An exposed β-strand edge and a patch of greasy side chains ask different things of a binder. The edge offers backbone hydrogen bonds to a partner that can line up beside it, while the patch needs a matching shape that displaces water without burying unpaired charges. The target here, a DUF1439 domain-containing protein from Delftia, presented both. All the structures and binding outcomes below came from prediction, and none was measured.

Target sequence: MAQRFPRQFPVAGMLQLKLHSPVLGLLPERNALNAVLQADLSGPVLKQGYGGHLNLDFALRYEPTDRTLRAHQIKVNSLVINDLAPAMSDMLTTYASALAEQALGQLVLYQLQDKELALMDSLNMEPGAITVTPDGLSVALVQKPVAPR

Starting binder, a 66-residue minibinder: MEEKEEYEVQIKPKKGFNPQDLFELEYFARILIAVAKEKGKATKEQKKELKELQKKYDIKLIRRKN

Predicted complex (target, then binder):
């Protein structure tokens, strides 16, 4: 997770939003995770850098076609940049939410290596549904589909 | 065709829950090693890795019926 951050996103072409230092929580009632990330806003039009935080929820999903672990169903709860007027913070939250729905609807968190999956392959199994529980994670392991004929 | 076999891998930290542990890159490797141990196909290196993981986490493999 930490190696997937920091991440940088352009905002309005002249600003850059750097996200890092995630703090994660469990939301089992929604089968989701919560992340609070430190956010740094910078760019050539700014006199200084500004700090803040991004709060978002997401679910975990394994994609068998490319063998990746992904964050999906990403929902931005807030983006707060310290020392900005409240109206500007609201605009950034709306913009980040739109970006998450359009461009970052799924985010690859981890590419599983063939070495890591070789044992599952030898068992004819693959990861299935990932469920968030009050105590952690539960990962279903399912048999791969049997080809007809 | 026989009924599909499904398993559930439960991962629980031994010394108090830290949500950040769930997103370390090695969690999928831990799941794979736990599955390998159940089927008896783990290599010596994978068994050693599983022993290290089990110092921090309770890892359970549960057979599910559908």

In the starting model, the binder's first strand ran alongside the target's strand from Leu137 to Val142. Its first helix reached the target's Leu24, and its second lay across hydrophobic residues including the target's Leu119, Met120 and Leu123. Each variant was compared with the reference, meaning the best design up to that point. Swaps always refer to the binder.

## Variant 1: Y7D

Y7D was predicted to yield a looser binder. Tyr7, in the binder's first strand, had rested against the target's Met125 and Leu141 and formed a backbone hydrogen bond with Leu141. With aspartate there, the binder could not be placed reliably. A short, charged side chain is probably a poor substitute for a ring covering nonpolar surface. The starting design remained the reference.

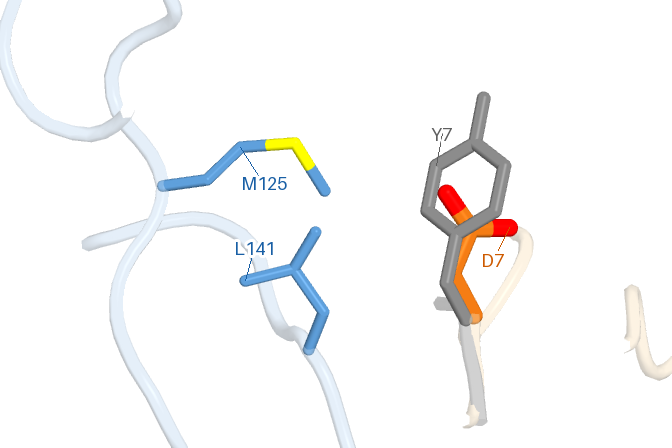
Y7D beside the target's Met125 and Leu141, with the old side chain in gray, the new one in orange and target residues in blue. Each close-up shows one of several predicted models, with close polar atoms joined by dashes; the text goes by what most predictions agree on, which may be fewer bonds.

## Variant 2: F28Y+L61N

With F28Y+L61N in place, predicted binding stayed about level. Phe28, in the binder's second helix, had nestled against the target's Leu69, Leu112 and Ile130, whereas tyrosine found no lasting contact. Position 61, in the binder's second strand, had no regular partner on the target with either residue. The binder's Tyr7 and Val9 also lost their packing against the target's Leu141. These losses did not explain the level outcome, and neither swap was kept.

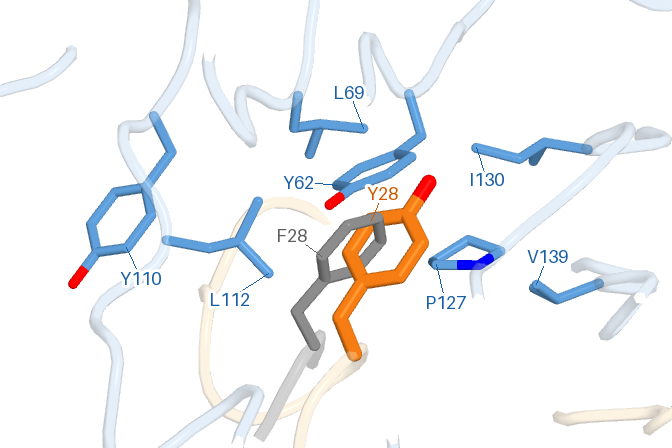
F28Y among target residues including Leu69, Leu112 and Ile130.

## Variant 3: Y7R+A36E

Following Y7R+A36E, modelled binding was reduced. The swaps put charges where the binder's Tyr7 had met the target's Met125 and Leu141, and where Ala36, in the second helix, had met the target's Leu119. No dependable binding arrangement emerged. Both charges tried at position 7 had now fared poorly, consistent with a need for nonpolar cover, although Glu36 could have been responsible here. The pair was dropped.

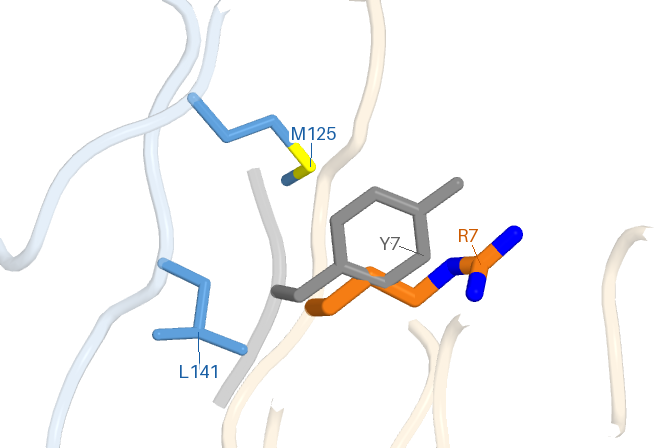
Y7R next to the target's Met125 and Leu141.

## Variant 4: L25M

The L25M variant's predicted engagement with the target remained roughly steady. Leu25, in the loop between the binder's first two helices, had leaned on the target's Tyr110. The more flexible methionine settled on no partner, and the binder's Leu32 left the target's Leu117. Those contacts apparently contributed little in this design, and the reference was unchanged.

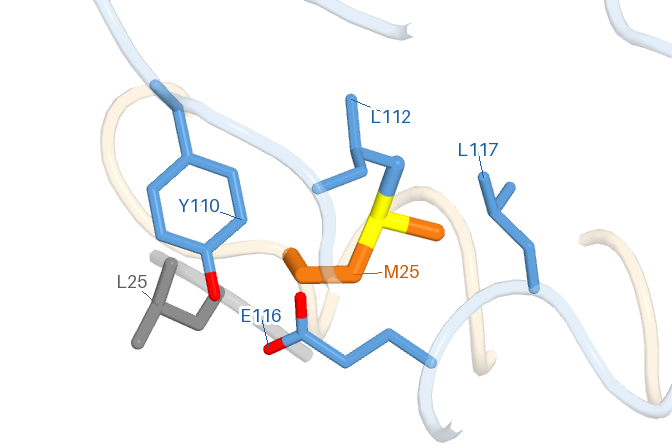
L25M near the target's Tyr110, Leu112, Glu116 and Leu117, with the old binder superimposed on the new pose.

## Variant 5: P19L

For the P19L variant, the predicted affinity improved greatly. Pro19, in the binder's first helix, had touched the target's Leu24, and leucine reached the target's Leu26 instead. The second helix adjusted too: Phe28 and Leu32 gained the target's Val139 and Leu141, respectively, while giving up its Leu112 and Leu117. Leucine extends farther than proline and frees the backbone from a ring, which may have let the binder seat better on this hydrophobic surface. P19L became the reference.

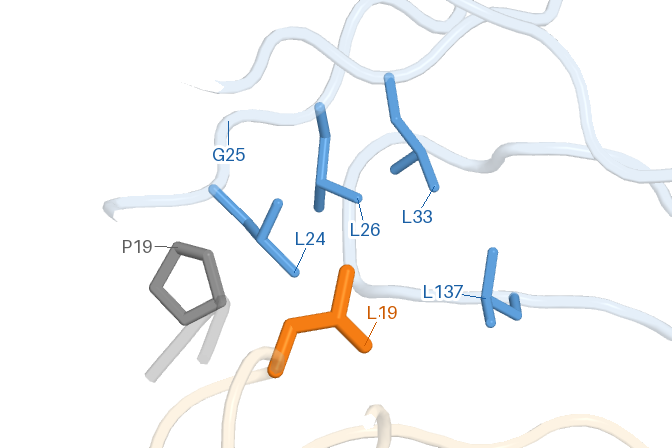
P19L with the target's Leu24, Gly25, Leu26, Leu33 and Leu137.

## Variant 6: E24D+A29G

E24D+A29G probably impaired binding, according to the prediction. Glu24, in the binder's first helix, had grazed the target's Met1, and Ala29, in the second, had sat against the target's Glu116. Neither shorter replacement held a contact. The backbone hydrogen bond between the binder's Glu5 and the target's Gln143 also disappeared. This variant alone could not show which swap was responsible, and it was set aside.

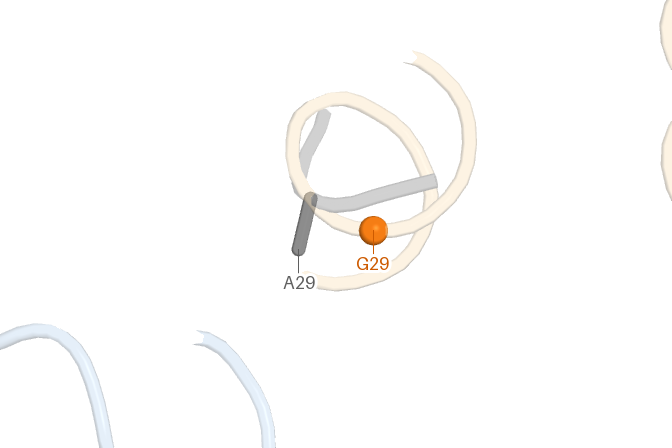
A29G with the old binder superimposed on the new pose and no target residue near enough to draw.

## Variant 7: E24D

E24D, applied alone, was predicted to yield a looser binder. Aspartate keeps glutamate's charge but is a methylene shorter, and the light touch on the target's Met1 vanished. The binder's Leu32 lost the target's Leu119 and Leu141, and its Glu5 again lost the bond to the target's Gln143. New packing by binder residues 22, 23 and 25 evidently did not compensate. Reach seemed to matter at position 24, and this swap could have accounted for the previous decline. Glutamate stayed.

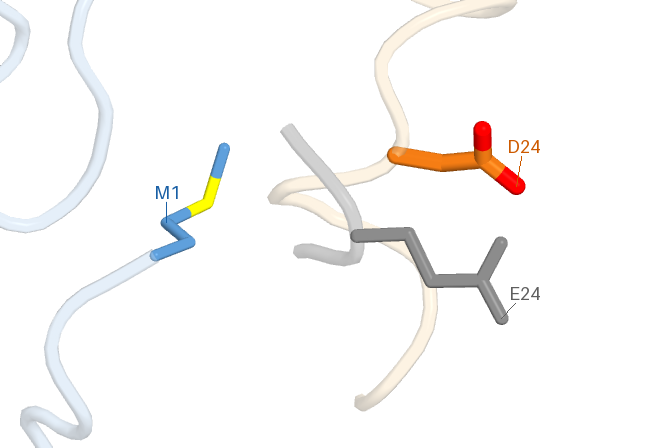
E24D beside the target's Met1.

## Variant 8: I33Y

With I33Y in place, predicted binding fell. Ile33, in the binder's second helix, had only brushed the target's Leu119, while tyrosine pressed against both Leu119 and Glu116. However, the binder's neighbouring Leu32 lost Leu119, and its Glu5 lost its hydrogen bonding to the target's Gln143. The bulky ring may have gained local contact by disturbing the wider fit. It was not retained.

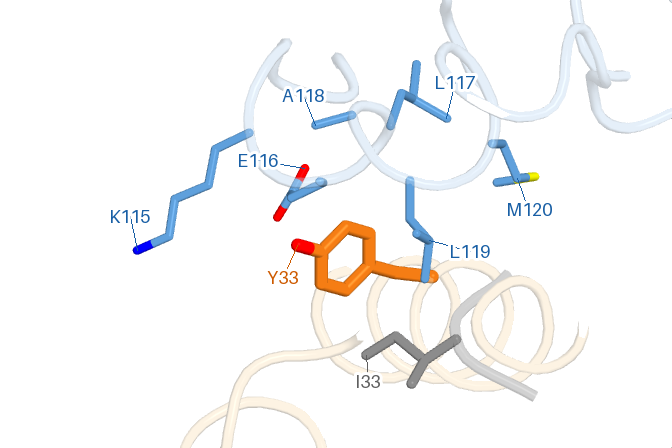
I33Y against the target's helix from Lys115 to Met120.

## Variant 9: Q46M

Following Q46M, computed binding was reduced. In the binder's third helix, glutamine and methionine alike just skimmed the target's Leu119, so the more hydrophobic side chain bought no extra packing. The binder's Ala29 lost the target's Glu116, and its Glu5 lost the target's Gln143. The local contacts offered no clear explanation, and Gln46 stayed.

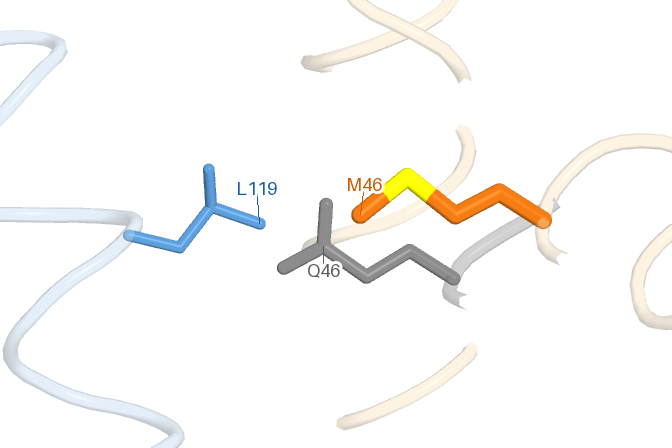
Q46M near the target's Leu119.

## Variant 10: E6V

The E6V variant's engagement with the target likely faded in the model. Glu6, in the binder's first strand, had lain against the target's Val142, but valine made only glancing contact with Val142 and Leu141. The binder's Glu5 and Ala29 again lost their target partners. Valine generally suits strands, yet it may have been too short here, since even a charged residue can pack through its long carbon stem. The reference stood.

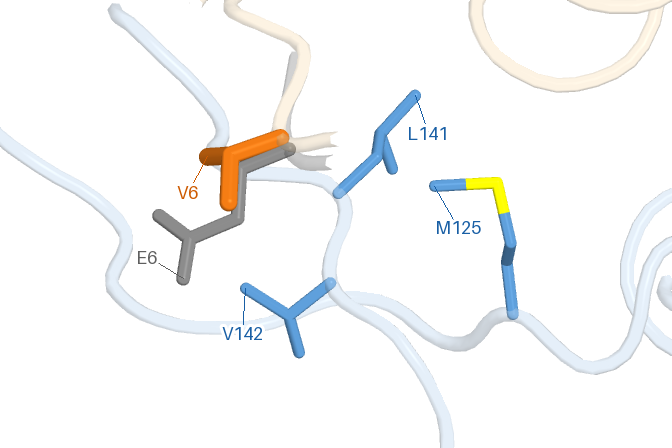
E6V with the target's Met125, Leu141 and Val142.

## Variant 11: F23L

For the F23L variant, the predicted affinity declined. Phe23, in the binder's first helix, had fitted among the target's Leu24, Leu33 and Leu60, and leucine no longer reached Leu33. The binder's Lys12 gained a salt bridge to the target's Asp135, and Gln20 and Leu22 added packing, but its Glu5 and Leu32 lost the target's Gln143 and Leu119. The broad ring probably filled this hollow better, and it stayed.

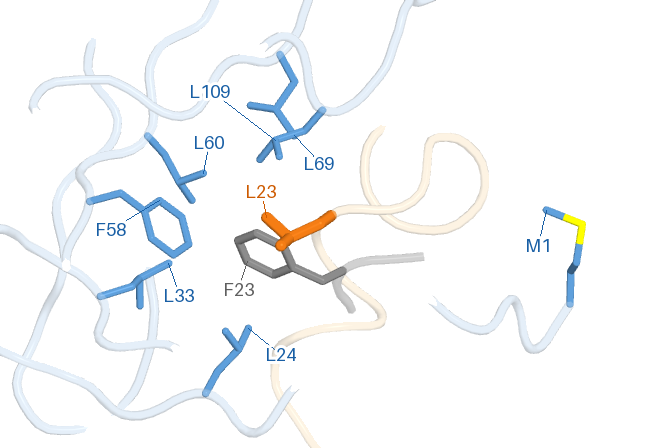
F23L among target residues including Leu24, Leu33 and Leu60.

## Variant 12: L19W

L19W probably impaired modelled binding. Tryptophan kept leucine's contact with the target's Leu26 and added its Gly136, while the binder's Gln20 gained the target's Val23. Farther away, the binder's Leu32 and Val35 slipped off the target's Leu119 and Leu123, and its Glu5 lost the target's Gln143. Leucine had outperformed both proline and tryptophan, suggesting room for a medium-sized side chain, and it was kept.

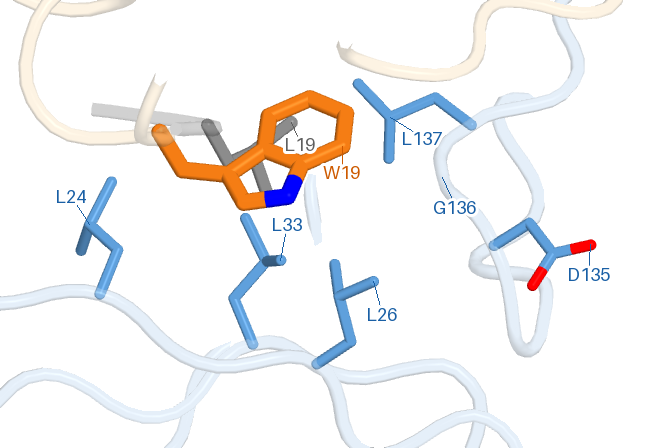
L19W with target residues including Leu26, Gly136 and Leu137.

## Variant 13: A29G

A29G, applied alone, was predicted to yield a much tighter binder. Alanine had sat against the target's Glu116, whereas glycine lightly touched its Tyr110, Leu112 and Glu116. The binder's Phe28 gained the target's Tyr110, and its Gln20 formed a hydrogen bond to the backbone of the target's Leu24. Glycine usually destabilizes helices, but removing the methyl group may have let this one settle more snugly. The same swap had shown no benefit alongside E24D, which illustrates how a pair can conceal a useful change. The reference now carried P19L+A29G.

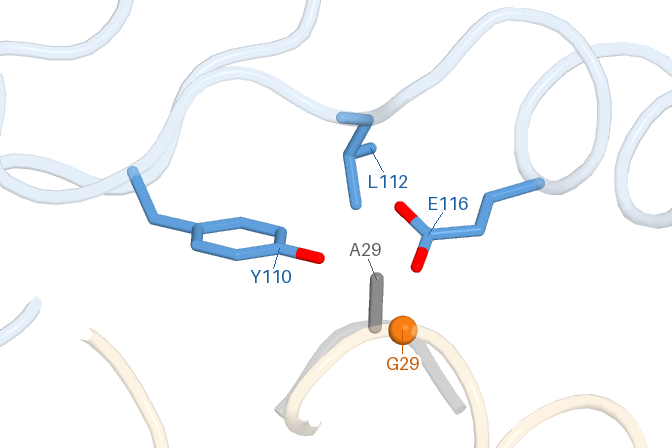
A29G facing the target's Tyr110, Leu112 and Glu116.

## Variant 14: V9I+L32P

With V9I+L32P in place, predicted binding rose. In the binder's first strand, Ile9 kept valine's backbone hydrogen bond to the target's Val139 but lost the packing on its Leu141. In the second helix, Pro32 retained leucine's contacts with the target's Leu119 and Leu141 and exchanged Glu116 for Met120. The binder's Phe28 and Val35 gained the target's Leu112 and Leu141, respectively, and its Phe23 formed a backbone hydrogen bond with the target's Met1.

Proline can bend a helix, which perhaps suited this surface, but neither swap was tested alone. Both entered the reference.

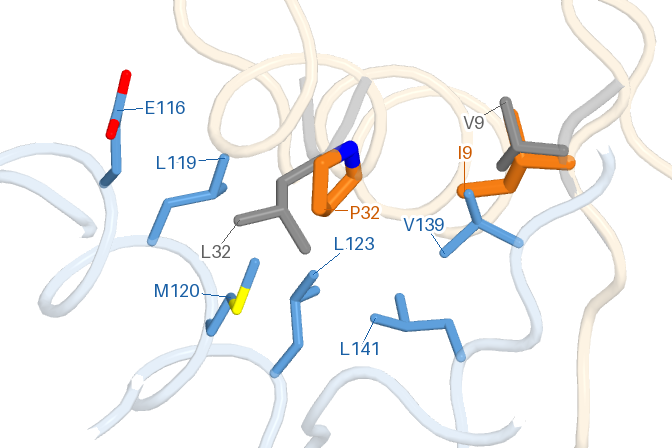
V9I+L32P with target residues including Leu119, Met120, Val139 and Leu141.

## Variant 15: N18S+I31L

Following N18S+I31L, computed binding was essentially unaltered. Position 18, in a binder loop, had no persistent target contact before or after. In the second helix, Leu31 met the target's Val139 just as isoleucine had. The binder's Ile11 gained packing on the target's Leu137, while its Arg30 lost packing on the target's Glu116. These exchanges may have balanced, and neither swap was adopted.

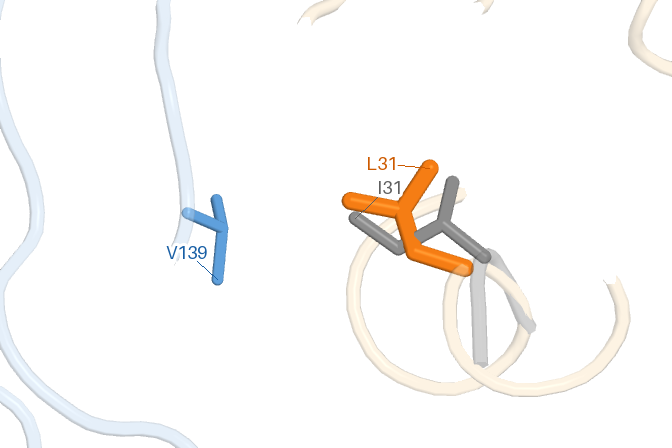
I31L beside the target's Val139.

## Variant 16: E6R+E49D

The E6R+E49D variant's predicted engagement remained about steady. Arg6 preserved the binder strand's packing on the target's Val142 despite reversing the charge. Together with the valine result, this suggested that length mattered more than charge there. In the third helix, Asp49 lost glutamate's salt bridge to the target's Lys115. The binder's Arg30 also lost its bridge to the target's Glu116, and its Glu8 stopped packing on the target's Ser138. The bridges seemed dispensable, unless arginine offset their loss. The reference did not change.

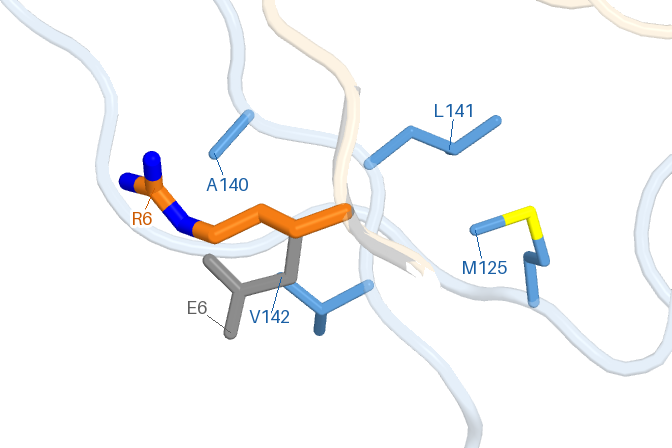
E6R with the target's Met125, Ala140, Leu141 and Val142.

## Variant 17: I11A+L19I

For the I11A+L19I variant, the predicted affinity declined sharply. Ala11 kept the binder strand's backbone hydrogen bond to the target's Leu137, and Ile19 packed on the target's Leu26, where leucine had by now only skimmed Leu24 and Leu26. The binder's Glu26 and Ile33 gained contacts, but its Phe23 lost the target's Met1 and Gly25, and its Lys12 lost the salt bridge to the target's Asp135. Alanine may have left a cavity, or isoleucine's branching near the backbone may have shifted the first helix. The causes could not be separated, and both swaps were discarded.

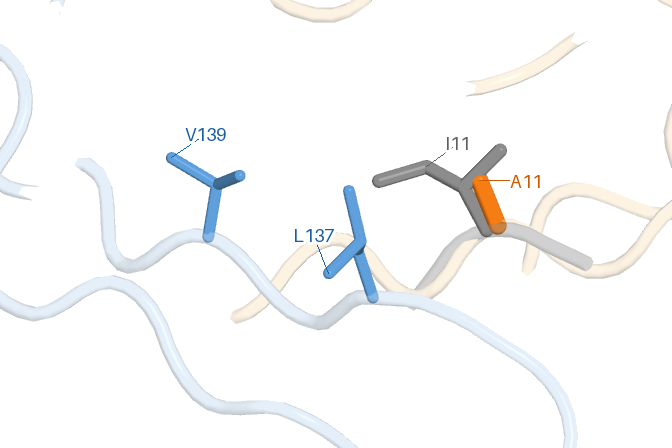
I11A next to the target's Leu137 and Val139.

## Variant 18: I31L

I31L probably made no difference to predicted binding. Leucine again preserved the contact with the target's Val139, and the binder's Ile11 again gained the target's Leu137. The binder's Phe28 lost the target's Tyr62, and its Arg30 lost both packing and a salt bridge with the target's Glu116. Position 31 appeared to accept either isomer, and the reference kept isoleucine.

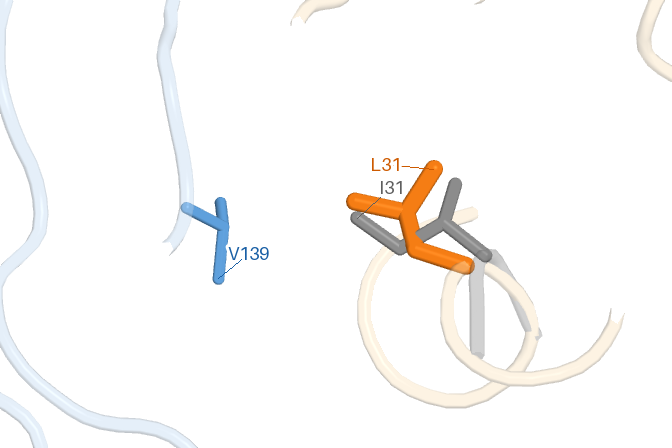
I31L against the target's Val139.

## What this target wants

The best design overall was variant 14, which carried V9I+P19L+A29G+L32P. It was predicted to bind far better than the starting design, with a confidently modelled interface.

Final sequence: MEEKEEYEIQIKPKKGFNLQDLFELEYFGRIPIAVAKEKGKATKEQKKELKELQKKYDIKLIRRKN

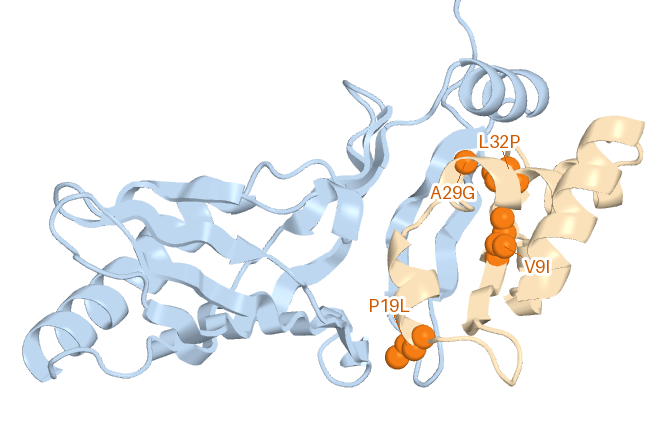
The whole final complex, with the target in pale blue, the binder in pale orange and side chains that differ from the start as orange spheres.

The predictions favored a paired strand backed by closely fitted helices. Binder positions 5, 7, 9 and 11 made backbone hydrogen bonds to the target's Gln143, Leu141, Val139 and Leu137, respectively, and losing the link at position 5 repeatedly accompanied weaker predicted binding. Along that strand, the models preferred a long side chain at position 6 and tyrosine over a charged residue at 7.

In the binder's first helix, they favored leucine at 19, phenylalanine at 23 in the target's leucine-lined hollow, and glutamate at 24 within reach of the target's Met1. In the second, Phe28 made broad hydrophobic contact, although a variant with tyrosine there had been tolerated. Glycine was preferred at 29, either isoleucine or leucine served at 31, and Pro32 was favored in combination with Ile9. The binder's Val35, Ala36 and Lys39 covered the target's Leu123, while salt bridges to the target's Lys115 and Glu116 appeared secondary.

The predictions argued against charge at binder position 7, shorter side chains at 6, 23 and 24, large rings at 19 and 33, methionine at 46, and Ala11 together with Ile19. They favored side chains sized to let the strand and both contacting helices sit on the target at once.